# Designing a minibinder for a tail completion protein

An aspartate on a loop of the tail completion protein marks the site where this 88-residue minibinder sits. Nearby lie a phenylalanine, a second loop, and a helical stretch with a methionine among charged residues. All structures and binding effects here are predictions; none come from measurements.

Target: MIVVEEFLDGLFDNLPLIDGFKSIYKWGNKDHLLKQIELFSKSSQTPYPLIYQTSNVSNQGNNECEVSLSLVLACQNTNVDLTNEERWAMSFRNVLNPLTQNIENILRRSGQVTWNGNYKKTDFPNYGNGEENFTIDKWDAVLLELTIKITNLQTCN

Starting binder: HPPFDFAKNREELAARLYAKLPDDLRQKIAFFVQLVFYDMEKGRYSEESLKKRFEEVFGKDDSEESERIFDILSEGVREMYERYKESQ

In silico complex, binder last:
Amino acid sequence: MIVVEEFLDGLFDNLPLIDGFKSIYKWGNKDHLLKQIELFSKSSQTPYPLIYQTSNVSNQGNNECEVSLSLVLACQNTNVDLTNEERWAMSFRNVLNPLTQNIENILRRSGQVTWNGNYKKTDFPNYGNGEENFTIDKWDAVLLELTIKITNLQTCN
Amino acid sequence: HPPFDFAKNREELAARLYAKLPDDLRQKIAFFVQLVFYDMEKGRYSEESLKKRFEEVFGKDDSEESERIFDILSEGVREMYERYKESQ
Repeated sequence: MIVVEEFLDGLFDNLPLIDGFKSIYKWGNKDHLLKQIELFSKSSQTPYPLIYQTSNVSNQGNNECEVSLSLVLACQNTNVDLTNEERWAMSFRNVLNPLTQNIENILRRSGQVTWNGNYKKTDFPNYGNGEENFTIDKWDAVLLELTIKITNLQTCN
Repeated sequence: HPPFDFAKNREELAARLYAKLPDDLRQKIAFFVQLVFYDMEKGRYSEESLKKRFEEVFGKDDSEESERIFDILSEGVREMYERYKESQ
């Protein structure tokens, strides 16, 4: 059986740093995510850039799994009063767009992933889910939507 | 005559500054370096803009610690700005 979250956790652990920061993969419901972000804040560590899987994924008991992924890529808004151009450069050009490319590259290079390279990327400056208390921090975000096939490679003796 | 690689040099400078300052400042250092490099890219870098960006990210504070942080940051930025000017 392929456990998608365990596979992605292992895969994304190898993403290159962005400005010296590790990209952090999380999944699960909103309450669990908020608790995890709070734990980072208490330890003086940053959970950003964040890759948050919002899609529910059905794990299957076979050697292949086709998965439709919805990933929210998030970085923290600064409290600095920036122009729109500055915010775009800092959040998207410098962080979230490179993160998108890093995810694309690591998916393409994995021997366990089949992917046609198609994705939908939606930019969300000042991200919100329509609920005021969804996030503890202010975010700039990207919603990345794609479909991949994950194969379990096994050796027979 | 290779062009100045803003992304590579930004990451290089940030890494050097992370090593000189406490770990809990890393996010602020990254923001500060990004803003200063943006000013260089747009032809707006000056000693005045450098101080302004520091105050925007770290706040206005006359403490000895704030002055020490600014001295460390500004030394690294000025060295990088000389590299940028030489590439022009």

Each round edits the baseline, the best design so far. Edited residues always belong to the binder.

## The first helix and the aspartate loop

Round 1 puts lysine in place of Arg10, which forms a salt bridge with the target's Asp19 and both hydrogen-bonds to and rests against its Asn94. Should the binder carry this edit, its predicted affinity falls. Lysine keeps the salt bridge but loses Asn94, suggesting that arginine's broad guanidinium group offers more than charge. The starting design remains the baseline.

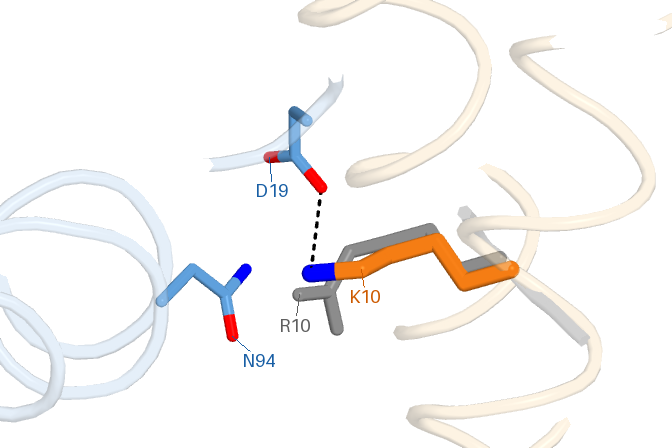
Lysine in place of Arg10 near Asp19 and Asn94, with the old side chain gray, the new one orange and target residues blue. Here and below, any dashes link polar atoms that lie close in one sampled model; the text counts only contacts that most of the models share.

Round 2 combines asparagine in place of Arg10 with lysine in place of Glu11, which lies against the target's Asp19 despite their like charges. Compared with the baseline, the pair produces far looser predicted binding. The variant has no reliable placement on the target, so its contacts cannot be read. Losing the salt bridge may contribute, but neither edit is tested alone.

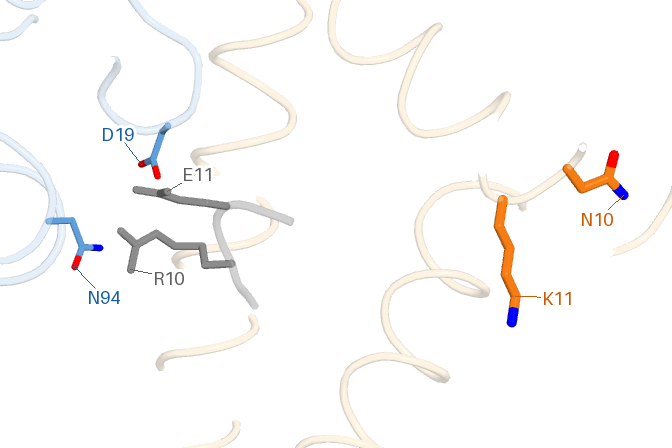
Asparagine in place of Arg10 and lysine in place of Glu11, laid onto the earlier pose near Asp19 and Asn94.

Round 3 tries threonine in place of Glu11, beside Asp19, and tyrosine in place of Arg53, a third-helix residue salt-bridged to the target's Glu86. With both, affinity is expected to drop sharply. Thr11 hydrogen-bonds to Asp19, while Tyr53 finds no lasting partner. The lost bridge is a plausible cost, though either edit could be responsible.

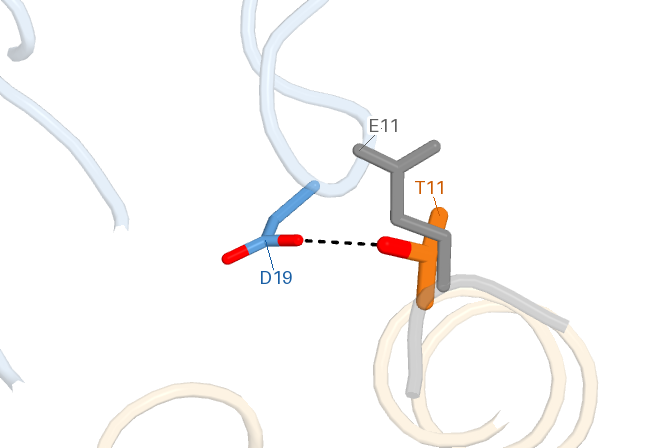
Threonine in place of Glu11, beside the target's Asp19.

Round 4 places tryptophan alone in place of Glu11, again beside Asp19. The modeling suggests that this greatly loosens binding. No dependable pose emerges to explain why, although a bulky ring might crowd the loop.

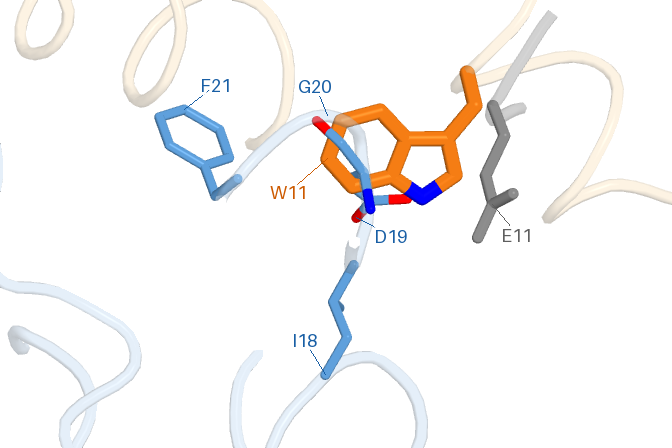
Tryptophan in place of Glu11, laid onto the earlier pose near the target's Ile18, Asp19, Gly20 and Phe21.

## Around Val80 and Met90

Round 5 puts phenylalanine in place of Glu56, which rests on the target's Val80 from the third helix. With this edit, the binder is predicted to bind worse. The ring reaches Leu82 as well as Val80, so the added hydrophobic contact leaves the decline unexplained.

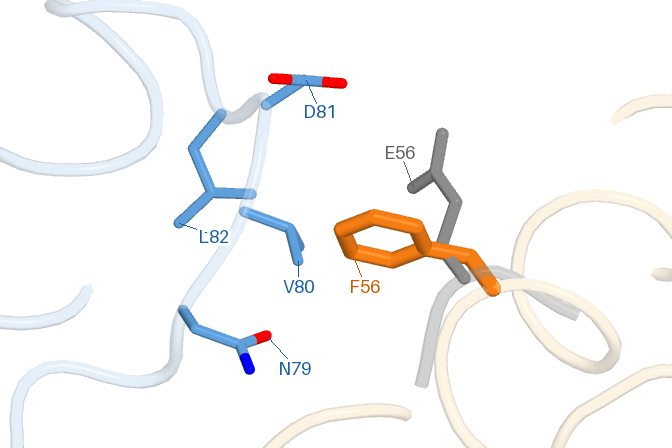
Phenylalanine in place of Glu56, near the target's Asn79, Val80, Asp81 and Leu82.

Round 6 pairs leucine in place of Phe31 with lysine in place of Glu56. Phe31, on the second helix, lies against the target's Thr78 and Met90, and Glu56 against Val80. Should the binder carry both, its computed affinity rises. Leu31 keeps the ring's partners and adds Val80, while Lys56 only grazes Val80 and Asp81. Leucine may fit this patch better, and lysine may suit the nearby acid, but the credit cannot be divided. Both edits enter the baseline.

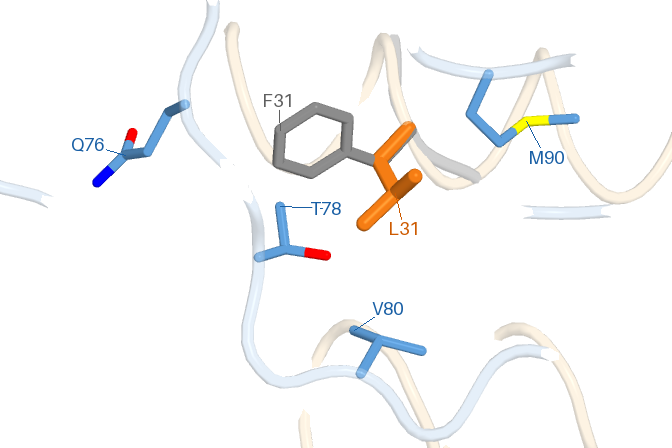
Leucine in place of Phe31, near the target's Gln76, Thr78, Val80 and Met90.

Round 7 tries serine in place of Gln34, a second-helix residue that touches the target's Met90 and Asn94 and hydrogen-bonds to the latter. Compared with the baseline, serine produces tighter predicted binding. It retains only the Met90 contact. A lost hydrogen bond does not explain a gain, but a shorter side chain may let the helix settle more comfortably. Ser34 is carried forward.

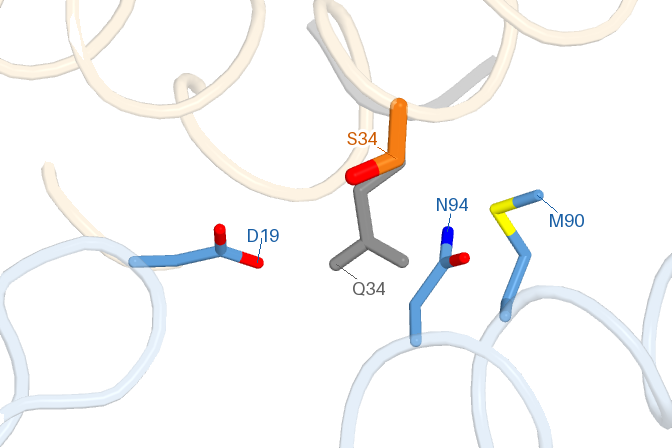
Serine in place of Gln34, near the target's Asp19, Met90 and Asn94.

## Along the loop from Asp19 to Phe21

Round 8 puts isoleucine in place of Ala14, a first-helix residue with no consistent target contact. In that event, predicted affinity stays about level. Isoleucine brushes Asp19, a poor partner for a hydrocarbon, while the binder's Glu11, Ala30 and Lys56 lose some packing. The baseline keeps alanine.

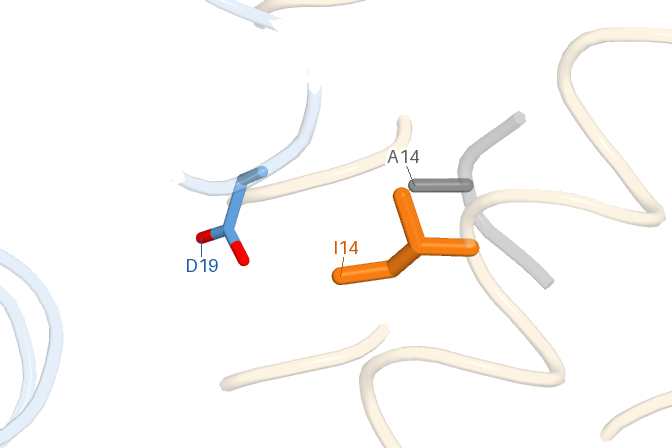
Isoleucine in place of Ala14, near the target's Asp19.

Round 9 combines aspartate in place of Glu11 with threonine in place of Tyr18. In the current baseline, both original residues hydrogen-bond from the first helix to the backbone of the target's Asp19. The modeled complex suggests that the pair loosens binding. Asp11 keeps its bond and adds one to the Gly20 backbone, but Thr18 loses touch with the target. Threonine is probably too short, though its effect is not isolated.

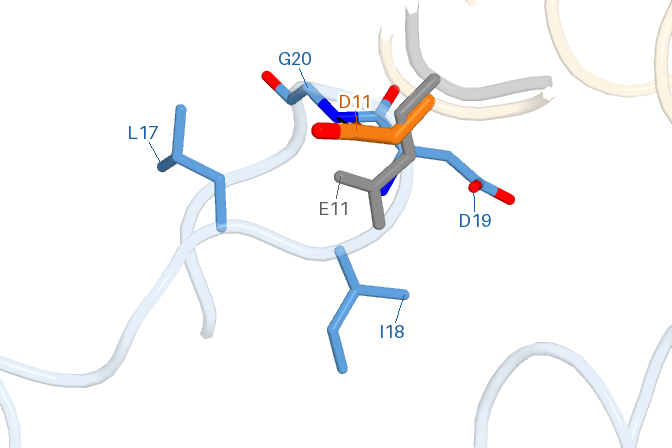
Aspartate in place of Glu11, beside the target's Leu17, Ile18, Asp19 and Gly20.

Round 10 tries leucine in place of both Gln27 and Arg53. Gln27, on the second helix, lies against the target's Phe21 and Thr46 and hydrogen-bonds to its Gln76; Arg53 pairs with Glu86. So edited, the binder is expected to bind worse. Leu27 retains only Phe21, and Leu53 has no stable contact. Leucine can reproduce neither polar interaction, so either loss could matter.

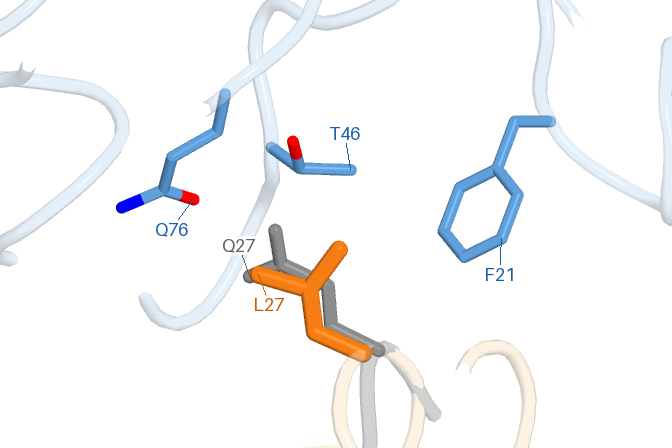
Leucine in place of Gln27, near the target's Phe21, Thr46 and Gln76.

Round 11 puts lysine in place of Gln27, with those same partners, and alanine in place of Ser34, which touches Met90. Should the binder carry both, its predicted affinity falls steeply. Lys27 keeps Phe21 and the Gln76 bond but loses Thr46, and Ala34 still meets Met90. The binder's Ala30 also slips off Phe21. These modest shifts hardly account for so large a drop.

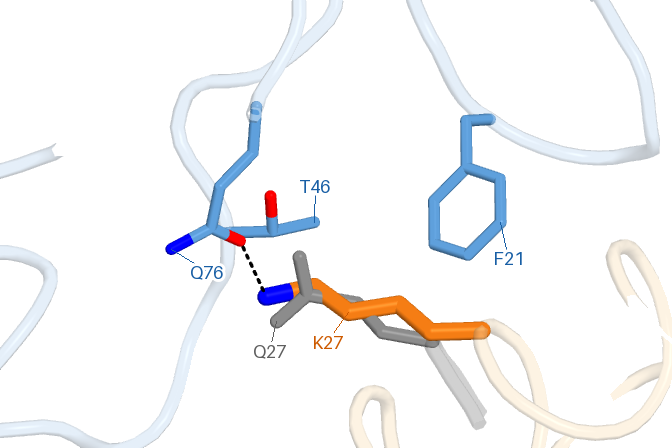
Lysine in place of Gln27, near the target's Phe21, Thr46 and Gln76.

## Between the aspartate loop and Asn94

Round 12 combines lysine in place of Ala7, which has no regular target contact, with arginine in place of Tyr18, which bonds to the Asp19 backbone. Against the baseline, these produce looser computed binding. Lys7 remains unengaged, and Arg18 merely skims Asp19, Gly20 and Phe21. The missing backbone bond is the likelier cause.

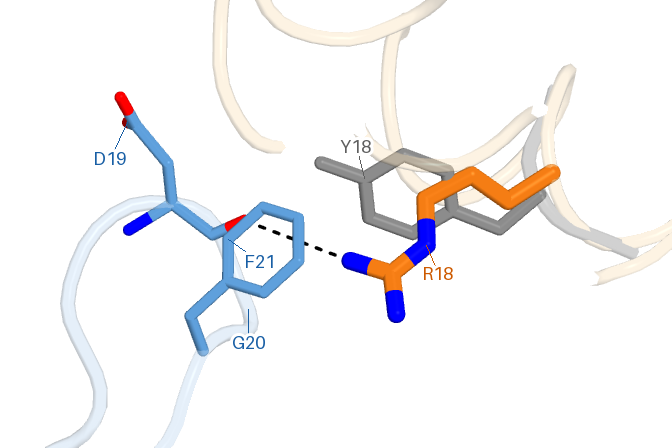
Arginine in place of Tyr18, near the target's Asp19, Gly20 and Phe21.

Round 13 tries arginine in place of Ser34, against Met90, and isoleucine in place of Lys56, which in this baseline rests on Val80 and hydrogen-bonds to the target's Asp81 backbone. With both, affinity is predicted to decrease. Arg34 adds a salt bridge to Asp19 and contact with Asn94, while Ile56 keeps only Val80. Crowding at position 34 or the lost bond at 56 may outweigh the new bridge.

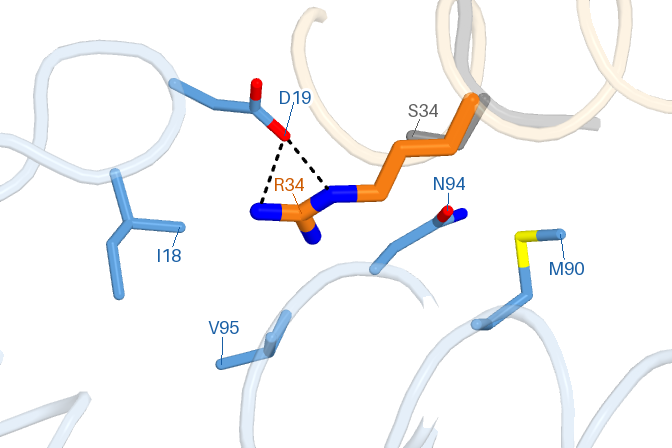
Arginine in place of Ser34, near the target's Ile18, Asp19, Met90, Asn94 and Val95.

Round 14 puts arginine alone in place of Tyr18, the partner of the Asp19 backbone. The modeled complex suggests that this loosens binding. Arginine again only brushes the loop, so this edit is enough for a decline without Lys7. As with threonine, losing the tyrosine's hydrogen bond is the likely reason.

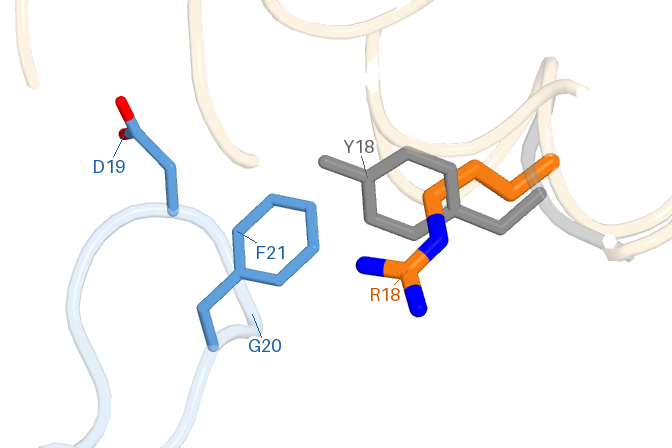
Arginine in place of Tyr18 as a single edit, near the target's Asp19, Gly20 and Phe21.

Round 15 tries glycine in place of Ser34, which sits against Met90. With it, the binder is expected to bind about the same. Gly34 lightly touches Met90 and Asn94, and the binder's Tyr18 now packs against Asp19. This suggests that serine's advantage over glutamine comes from its size more than its hydroxyl. Serine stays.

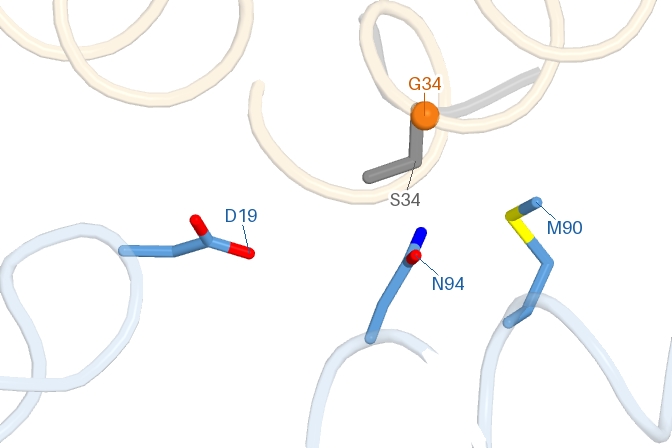
Glycine in place of Ser34, near the target's Asp19, Met90 and Asn94.

## The whole interface

The best design is the one from round 7, carrying Leu31, Ser34 and Lys56. It is predicted to bind better than the start, with a confidently modeled interface.

Final binder: HPPFDFAKNREELAARLYAKLPDDLRQKIALFVSLVFYDMEKGRYSEESLKKRFEKVFGKDDSEESERIFDILSEGVREMYERYKESQ

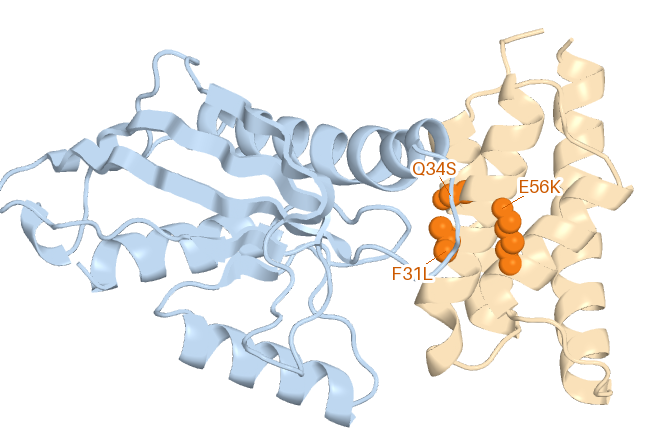
The final complex, with the target pale blue, the binder pale orange and side chains that differ from the start as orange spheres.

At the target's Asp19, the predictions favor arginine at binder position 10 for the salt bridge and the reach to Asn94, and tyrosine at 18 for the backbone bond. They also favor keeping Glu11 despite its charge, since every variant replacing it fares worse.

Around the target's Met90 and Val80, they favor a small residue at 34, serine or glycine, although alanine fares badly alongside Lys27. Leucine at 31 and lysine at 56 are supported as a pair. Gln27, facing Phe21, Thr46 and Gln76, and Arg53, facing Glu86, appear worth keeping, though both are changed only in combinations. The binder's Leu35, Tyr38, Glu41 and Arg44 complete the contact with the target's helical stretch but are untested.

The predictions discourage bulky aromatics at 11 and 56, and trading established polar contacts for hydrophobic ones. They also warn against adding a positive charge merely because Asp19 is near: on this target, fit seems to matter as much as charge.